# Editing a minibinder against ribosome-binding factor A

The target is bacterial ribosome-binding factor A: MPPDSRRPDRVAEAIREAVATFLAEGVKDPRVTGLVTVTGVDVTRDLRHARVFVSVMGSDAERAATMEGLASVAGYLRAKLGRVLRLRVTPELEFRFDASIAHAARIDTLLEQVRAGRKGTDGTDG

The starting binder is: NPPEREVRREVKDPELIRIYREIAEELREALGEYYLEQRKKSKRSPRDLYRRSRKMFRETAVQLAKMIIRQGRAQ

Folding the sequences together gives this model.
């Protein structure tokens, strides 16, 4: 059996996957309106703190509001995380913005197409 | 046994799956570009880094597919 030296990496990936799922389900804070992608998680060696990197798509105002909303629901997400992953010690969550330009630019383009397409861009409105 | 309710909901929506696959294909180039940029910074093996990047993009595609479905139903 490998030793516990890989435990922070396993926990970090589990947190990333779980948080991504929670955000995809939606959170109750109305400020979280942008498309949020969880790009990475760093967990301290003692597993008490996790830095969750996110890329937030949308306008600058939506980005700022989303980051505030995520900070506001961090405790709720932490509690949910502990239940889902069954961790004895659940890390405090801190959300940090990640400017992954290539990823963000393409997703921003798709998001704008979706928003512009509300008027019937699918070509079947007739 | 793990709580399966949330996972089954995602898998059982045929409209979500169809739209997700279209978006994932649209994002294939972006995934490659993201992976190459992260490879400059990461200590992970190339295979592990690509696997993680692909998983992240699949998650993003699911989110975008859900937005498309919601927008279509709001017409």

All structures and binding effects described here come from computational prediction, not from laboratory measurement.

## Mutant 1

Glu26→Pro + Glu59→Lys + Arg70→His in the binder is predicted to weaken binding. Neither this mutant nor the starting design, our baseline, docks convincingly, so contacts cannot explain the difference. Proline inside the binder's second helix does remove a backbone hydrogen bond, which may be a liability.

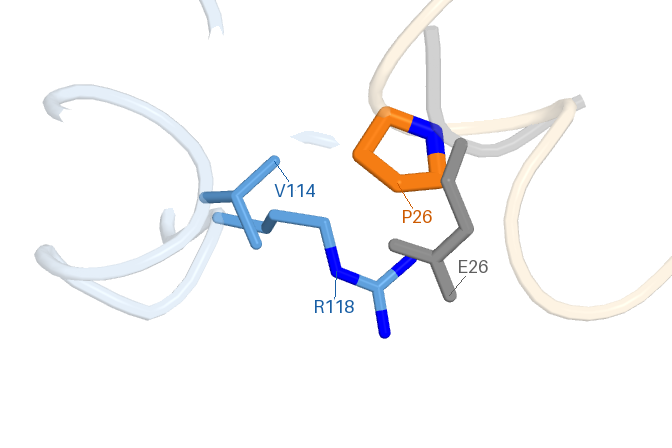
Glu26→Pro near target Val114 and Arg118, with the old binder laid onto the new pose; old side chains are gray, new ones orange and target residues blue. Only one of the repeated predictions is pictured each time, with dashes for its possible hydrogen bonds; the text goes by what most predictions agree on, which may be fewer bonds.

## Mutant 2

According to the structural model, Glu26→Arg + Arg52→Lys + Glu59→Gln decreases binding. Removing an acid from each of the second and third helices makes the binder more positive, but its placement remains too uncertain to interpret.

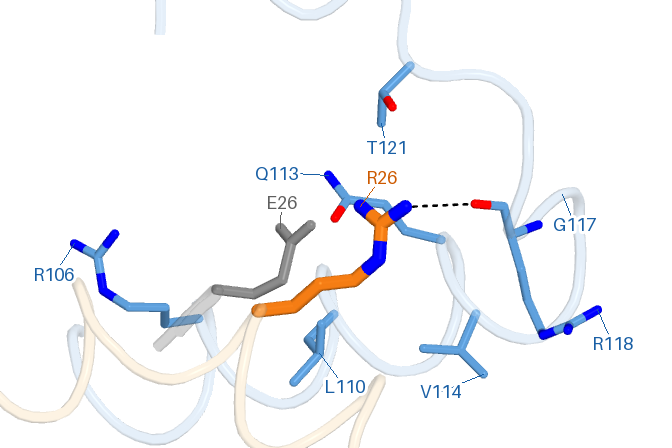
Glu26→Arg, with target residues including Arg106, Leu110, Gln113 and Val114.

## Mutant 3

Comparing Phe57→Asn + Glu59→Trp + Gln63→Tyr with the baseline, predicted binding favors the baseline. The third helix loses one aromatic side chain and gains two elsewhere, without a reliable interface emerging.

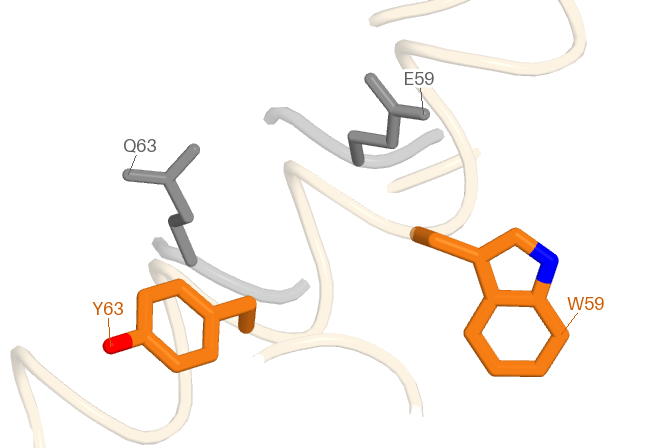
Gln63→Tyr and Glu59→Trp, with the old binder laid onto the new pose and no target residue close enough to draw.

## Mutant 4

In the modelled complex, Glu26→Asp + Gln38→Asp + Gln63→Asp reduces affinity. The docking is again unresolved. Aspartate is a poor helix former and all three sites are helical, so the cost could lie within the binder itself.

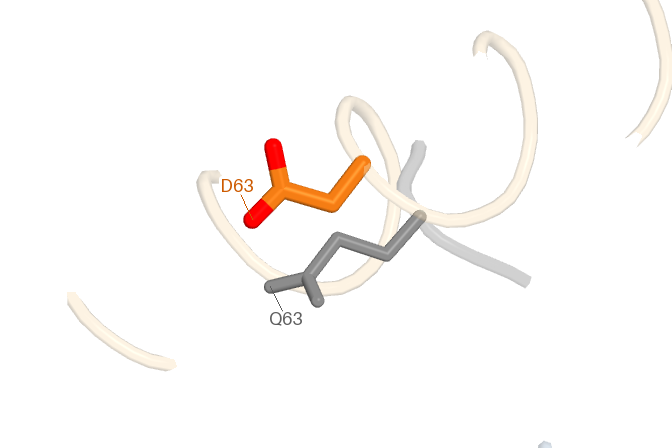
Gln63→Asp, with the old binder laid onto the new pose and no target residue within drawing range.

## Mutant 5

Against the baseline, Phe57→His + Gln63→Lys + Gln71→Asn loses on predicted affinity. These edits make the third helix more polar, but there are no trustworthy contacts from which to read a cause.

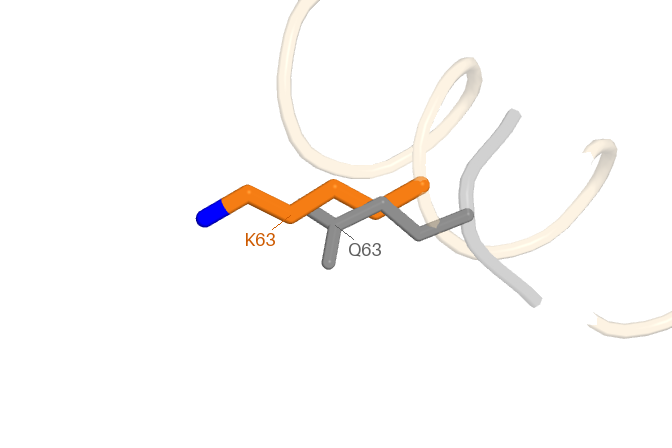
Gln63→Lys, with the old binder laid onto the new pose and no target residue near enough to show.

## Mutant 6

Glu26→Gln + Leu27→Pro + Met56→Gln is computed to be unfavorable for binding. Two hydrophobic side chains go, and a proline enters the second helix. Either could hurt, though the position on the target is still undetermined.

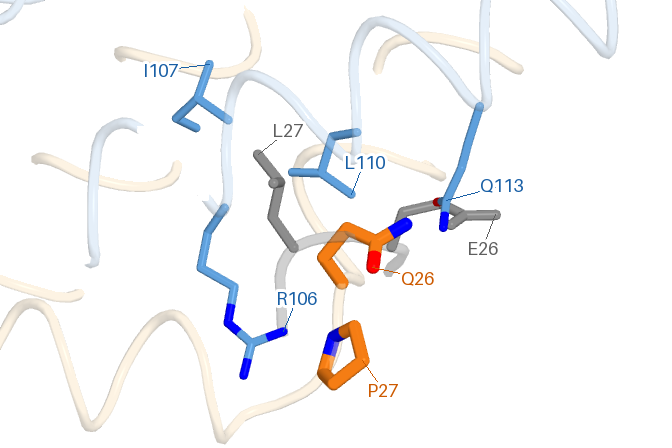
Glu26→Gln and Leu27→Pro, with target Arg106, Ile107, Leu110 and Gln113.

## Mutant 7

With Lys55→Gln + Glu59→Lys + Arg70→Glu in the binder, binding is expected to weaken. Rearranging charge along the third helix yields no credible docking, and the starting design remains the baseline.

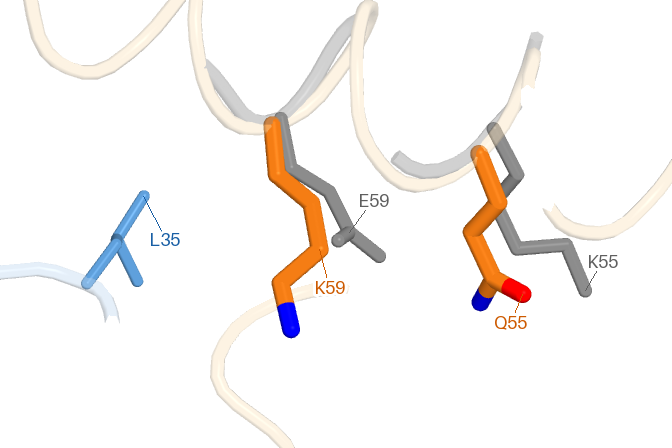
Glu59→Lys and Lys55→Gln near target Leu35, with the old binder laid onto the new pose.

## Mutant 8

According to the model, Tyr34→His + Arg52→Glu + Met67→Tyr greatly increases binding. Now we have a well-defined complex. In the binder's second helix, His34 hydrogen-bonds to target Ser100 and rests against it and Ile101, a plausible fit for a small polar ring on this loop. In the third, Tyr67 covers the hydrophobic target residues Leu111 and Val114.

Binder Glu52 sits near target Glu13, a like-charge pairing that should be unhelpful. No edit can be credited alone, and all three enter the new baseline.

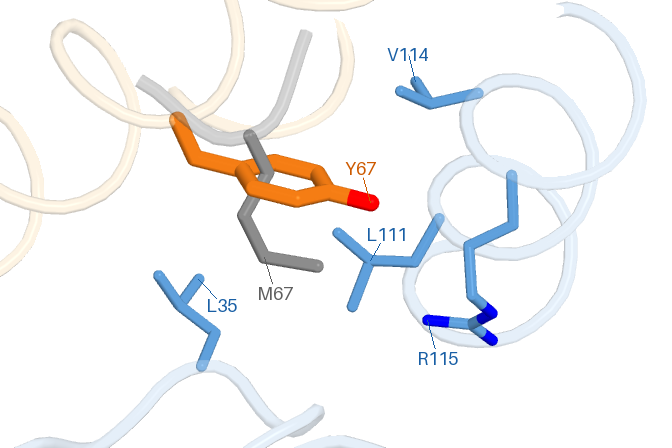
Met67→Tyr, with target Leu35, Leu111, Val114 and Arg115.

## Mutant 9

Between Ile19→Val + Glu26→Asp + Leu31→Met and the baseline, the baseline has a large predicted binding advantage. In the baseline, binder Ile19 touches target Leu110 and Val114, Glu26 lies along target Arg106 and Ile107, and Leu31 meets target Ile101. The edits look conservative, yet the docking becomes unreliable. Shortening two side chains that reach the same target helix may be responsible.

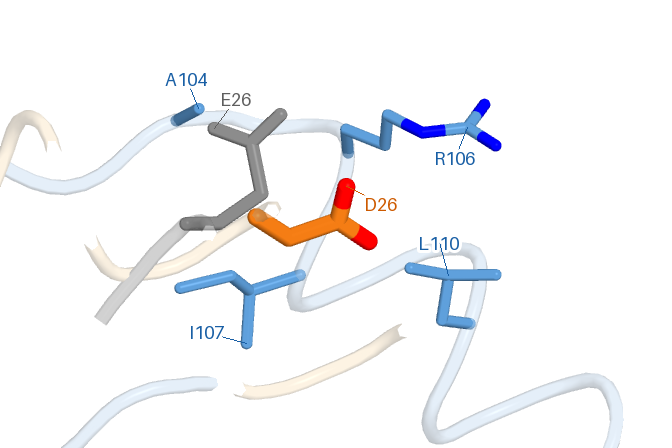
Glu26→Asp, laid onto the earlier design's pose beside target Ala104, Arg106, Ile107 and Leu110.

## Mutant 10

For the binder in complex, Ala30→Pro + Lys55→Tyr + Gln71→Arg is predicted to reduce affinity sharply. Binder Ala30 normally sits against target His103, and Gln71 against target Val114. Tyrosine cannot reproduce Lys55's salt bridge to target Glu17, and proline probably distorts the second helix. No dependable binding mode remains to separate these effects.

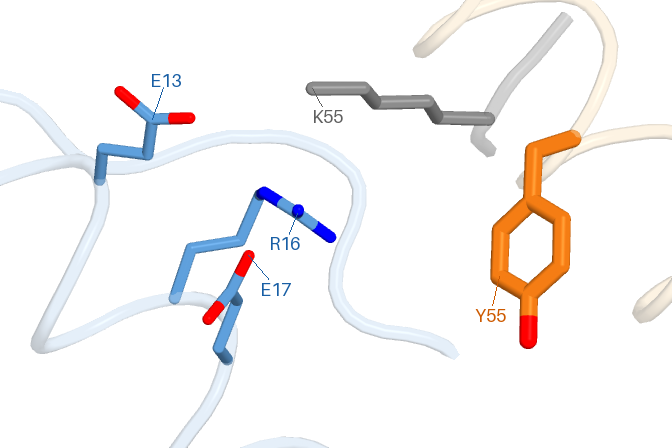
Lys55→Tyr, with target Glu13, Arg16 and Glu17.

## Mutant 11

Against the baseline, Ile23→Met + Ala30→Ile + Val62→Tyr loses heavily on computed affinity. The original side chains make nonpolar contacts: binder Ile23 with target Leu110 and Leu111, Ala30 with target His103, and Val62 with target Ala24. Longer or bulkier replacements may crowd these sites, but the model can no longer place the binder with confidence.

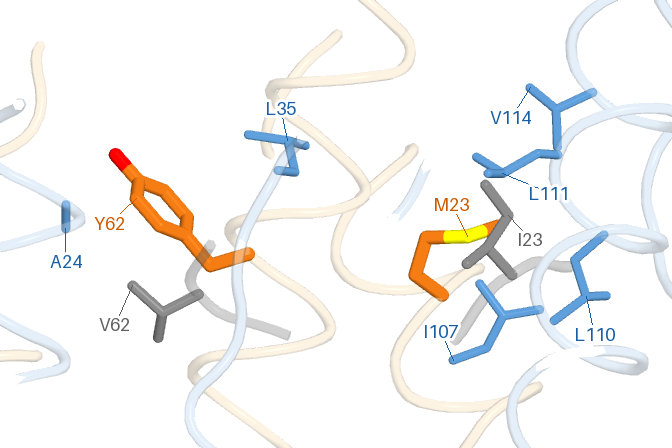
Ile23→Met and Val62→Tyr, with target residues including Ala24, Leu110 and Leu111.

## Mutant 12

Glu59→Asp + Leu64→Tyr + Lys66→His is predicted to be very unfavorable for binding, and the docking turns uncertain. In the baseline, binder Glu59 forms a salt bridge with target Arg16 and lies over Ala20. Binder Leu64 meets target Leu35, while Lys66 only grazes target Ala24 and Glu25. I suspect aspartate's shorter reach or tyrosine's bulk, without being able to distinguish them.

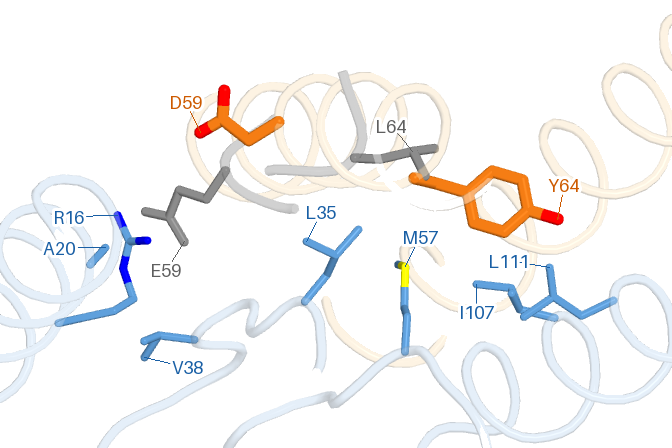
Leu64→Tyr and Glu59→Asp, with target residues including Arg16, Ala20 and Leu35.

## Mutant 13

In the binder, Glu26→Ala + Leu31→Phe + Leu36→Arg strengthens predicted binding. Where Leu31 reached only target Ile101, Phe31 also spans Thr37 and Met57, so the broader ring seems to fill this largely nonpolar patch better. Binder Ala26 keeps the contact with target Ile107 but gives up Arg106. Neither leucine nor arginine at binder position 36 engages the target consistently.

Elsewhere, binder Leu27 gains target Leu35, and Val62 leaves target Ala24. The repulsion between binder Glu52 and target Glu13 disappears, although binder Lys55 approaches the like-charged target Arg16. Phe31 is the most appealing explanation, but it is not tested alone. All three edits carry into the baseline.

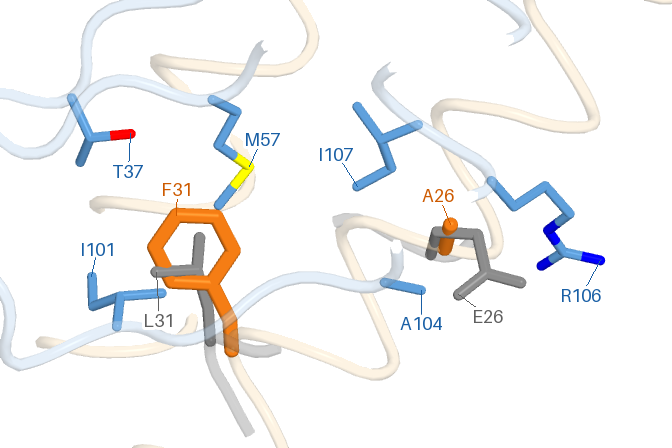
Glu26→Ala and Leu31→Phe, with target residues including Thr37, Met57, Ile101 and Ile107.

## Mutant 14

The structural model has Ala26→Glu + Ala30→Ser + Lys43→Ser decreasing binding substantially, with no clear docking left. The two binder alanines had touched target Ile107 and His103, respectively, whereas Lys43 sits in a loop without lasting target contact. Glu26 was compatible with a defined complex in mutant 8, so its return is an incomplete explanation. Serine's weaker helix preference at position 30 may contribute.

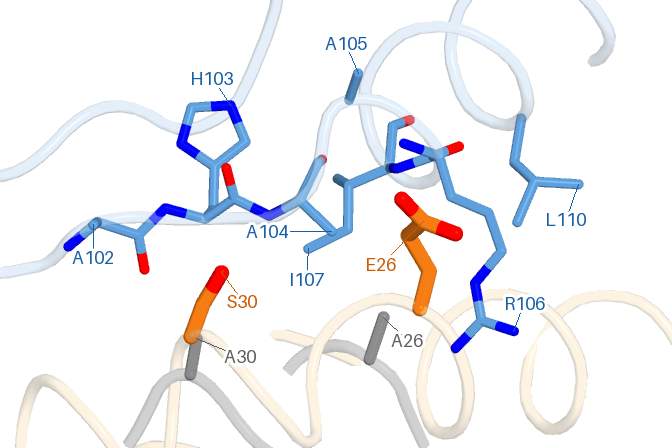
Ala30→Ser and Ala26→Glu, laid onto the earlier design's pose near target residues including His103, Arg106 and Ile107.

## Mutant 15

Set Asp13→Trp + Ala26→Ile + Thr60→Glu against the baseline, and predicted binding strongly favors the baseline. Binder Trp13 forfeits the salt bridge to target Arg118, while Ile26 adds target Arg106 to its Ile107 contact. Binder Thr60 had touched target Leu35 and hydrogen-bonded to Thr37. The longer Glu60 instead lies against target Thr37 and Met57 and hydrogen-bonds to His103.

The whole binder shifts. It picks up contacts elsewhere, but its Leu16, Leu27 and Phe31 lose target Arg118, Leu35 and Thr37, respectively. The new arrangement apparently does not repay those losses.

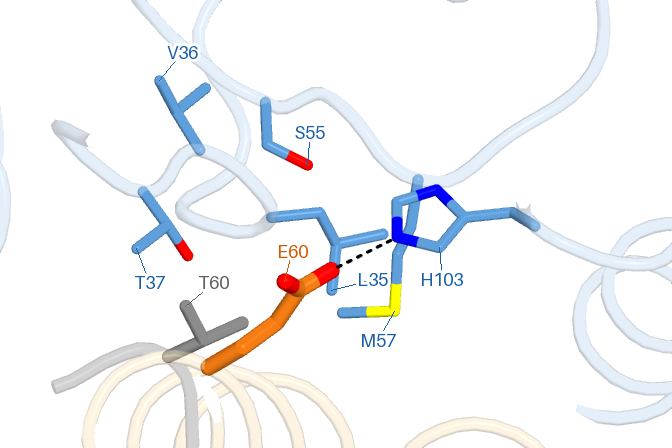
Thr60→Glu, with target residues including Leu35, Thr37, Met57 and His103.

## Mutant 16

Within the complex, Phe31→Ser + Glu59→Asp + Gln63→Phe is expected to reduce affinity. Binder Ser31 loses the ring's contacts with target Thr37, Met57 and Ile101. Asp59 still touches target Ala20 but no longer pairs with Arg16, consistent with insufficient reach. Phe63 lies on target Gly34, Leu35 and Val36, giving up Gln63's contact with Ala24 and its hydrogen bond to the Val36 backbone.

Binder Leu27 also leaves target Leu35 and Met57, and His34 loses its hydrogen bond to target Ser100. New contacts with target Ala102, His103 and Ile107 may soften the loss.

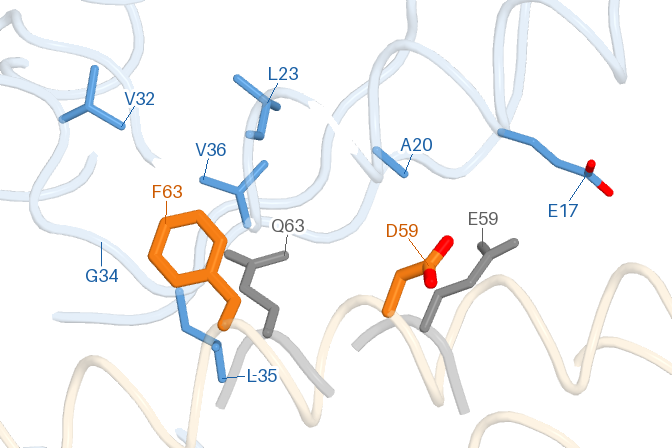
Gln63→Phe and Glu59→Asp, with target residues including Ala20, Gly34, Leu35 and Val36.

## Mutant 17

Against the baseline, Ile19→Val + Thr60→Ser + Gln75→His loses by a wide margin on modelled affinity. The first two edits each remove a methyl group and a nonpolar contact. Binder Val19 keeps target Val114 but loses Leu110, and Ser60 keeps the hydrogen bond to target Thr37 but loses Leu35.

Target Arg118 loses its contact with binder position 75, and also those with binder Asp13 and Leu16. Despite some new packing elsewhere, that end of the interface appears to loosen.

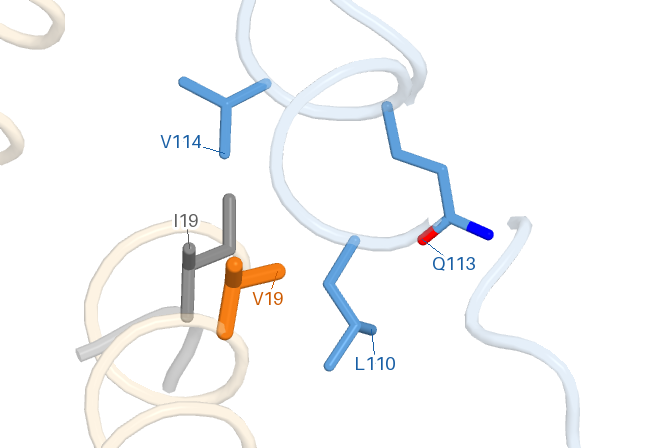
Ile19→Val, with target Leu110, Gln113 and Val114.

## Mutant 18

Asp13→Gly + Glu15→Tyr + Leu64→Phe is computed to be strongly unfavorable for binding. Binder Gly13 cannot form the salt bridge to target Arg118, and Tyr15, replacing a residue with no stable target contact, only brushes target Gln113. Phe64 touches target Leu35 as leucine did, but binder Leu27 and Thr60 both lose that residue, suggesting the ring displaces its neighbors. Gains at target Ala24, Leu111 and Val114 do not appear to compensate.

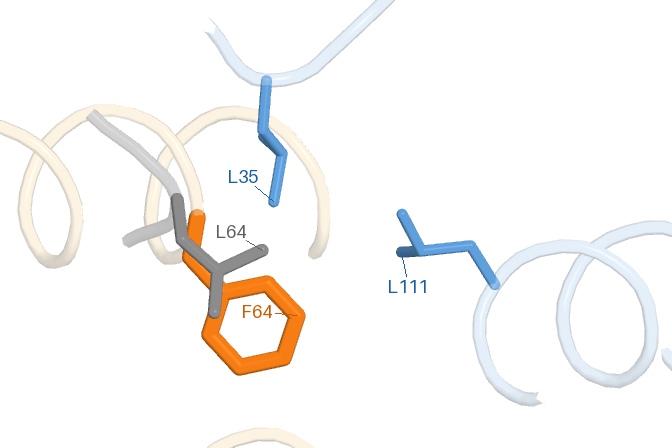
Leu64→Phe, with target Leu35 and Leu111.

## Mutant 19

Leu16→Met + Phe31→Tyr + Lys66→Arg in the binder greatly weakens predicted binding. Binder Met16 retains target Val114 but loses Arg118, and Asp13's salt bridge to that arginine goes too. Tyr31 keeps target Thr37 and Ile101 and adds a hydrogen bond to Thr37, but loses Met57. Arg66 preserves lysine's contact with target Ala24 and adds a hydrogen bond to its backbone, while binder Tyr67 picks up target Leu111. The extra hydrogen bonds seem a poor exchange for the lost packing and ion pair.

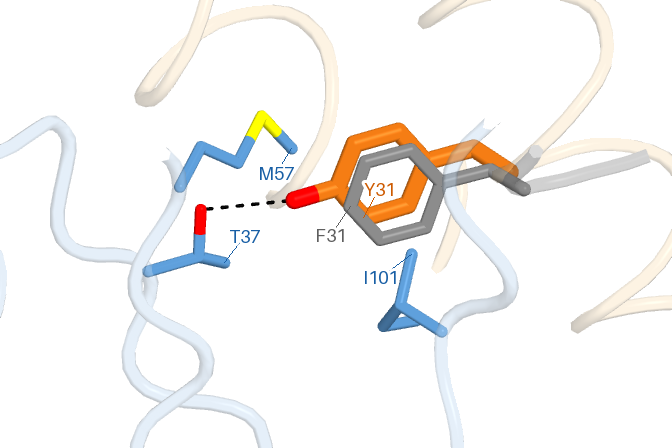
Phe31→Tyr, with target Thr37, Met57 and Ile101.

## What this target wants from a binder

The best design is mutant 13, with far stronger predicted binding than the start and a confidently modelled interface. It carries Glu26→Ala + Leu31→Phe + Tyr34→His + Leu36→Arg + Arg52→Glu + Met67→Tyr.

Its sequence is: NPPEREVRREVKDPELIRIYREIAEALREAFGEHYREQRKKSKRSPRDLYRESRKMFRETAVQLAKYIIRQGRAQ

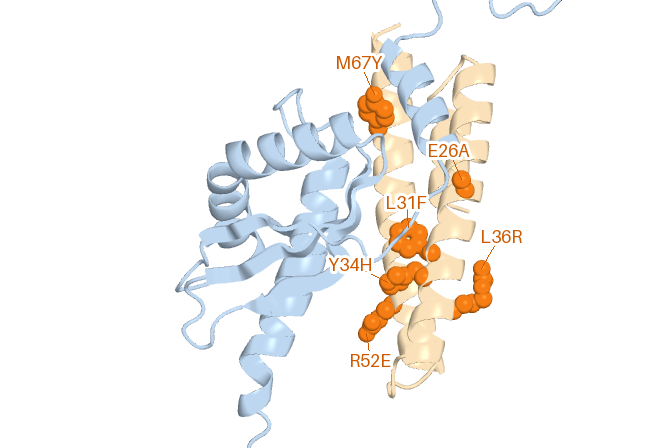
The final complex, with the target pale blue, the binder pale orange and side chains that differ from the start as orange spheres.

The predictions favor two helices presenting a closely fitted hydrophobic face, although grouped edits leave each individual preference an inference. Binder Leu16, Ile19, Ile23, Tyr67 and Ile68 cover the target helix bearing Leu110, Leu111 and Val114. Binder Leu27 and Leu64 meet target Leu35, and Phe31 spans target Thr37, Met57 and Ile101. Small alanines at binder positions 26 and 30 suit target Ile107 and His103.

Around this core, the model favors polar groups with the right reach. Binder Asp13 pairs with target Arg118, Glu59 with target Arg16, and Lys55 with target Glu13 and Glu17. Hydrogen bonds link binder His34 to target Ser100, Thr60 to target Thr37, and Gln63 to the target's Val36 backbone.

The predictions argue against helical prolines, shortening binder Ile19, Glu59 or Thr60, enlarging Ala30 or Leu64, and replacing Phe31 with a hydroxyl-bearing residue. They also favor protecting the salt bridge to target Arg118, whose loss repeatedly accompanies a large drop in computed binding, even when new hydrogen bonds form elsewhere.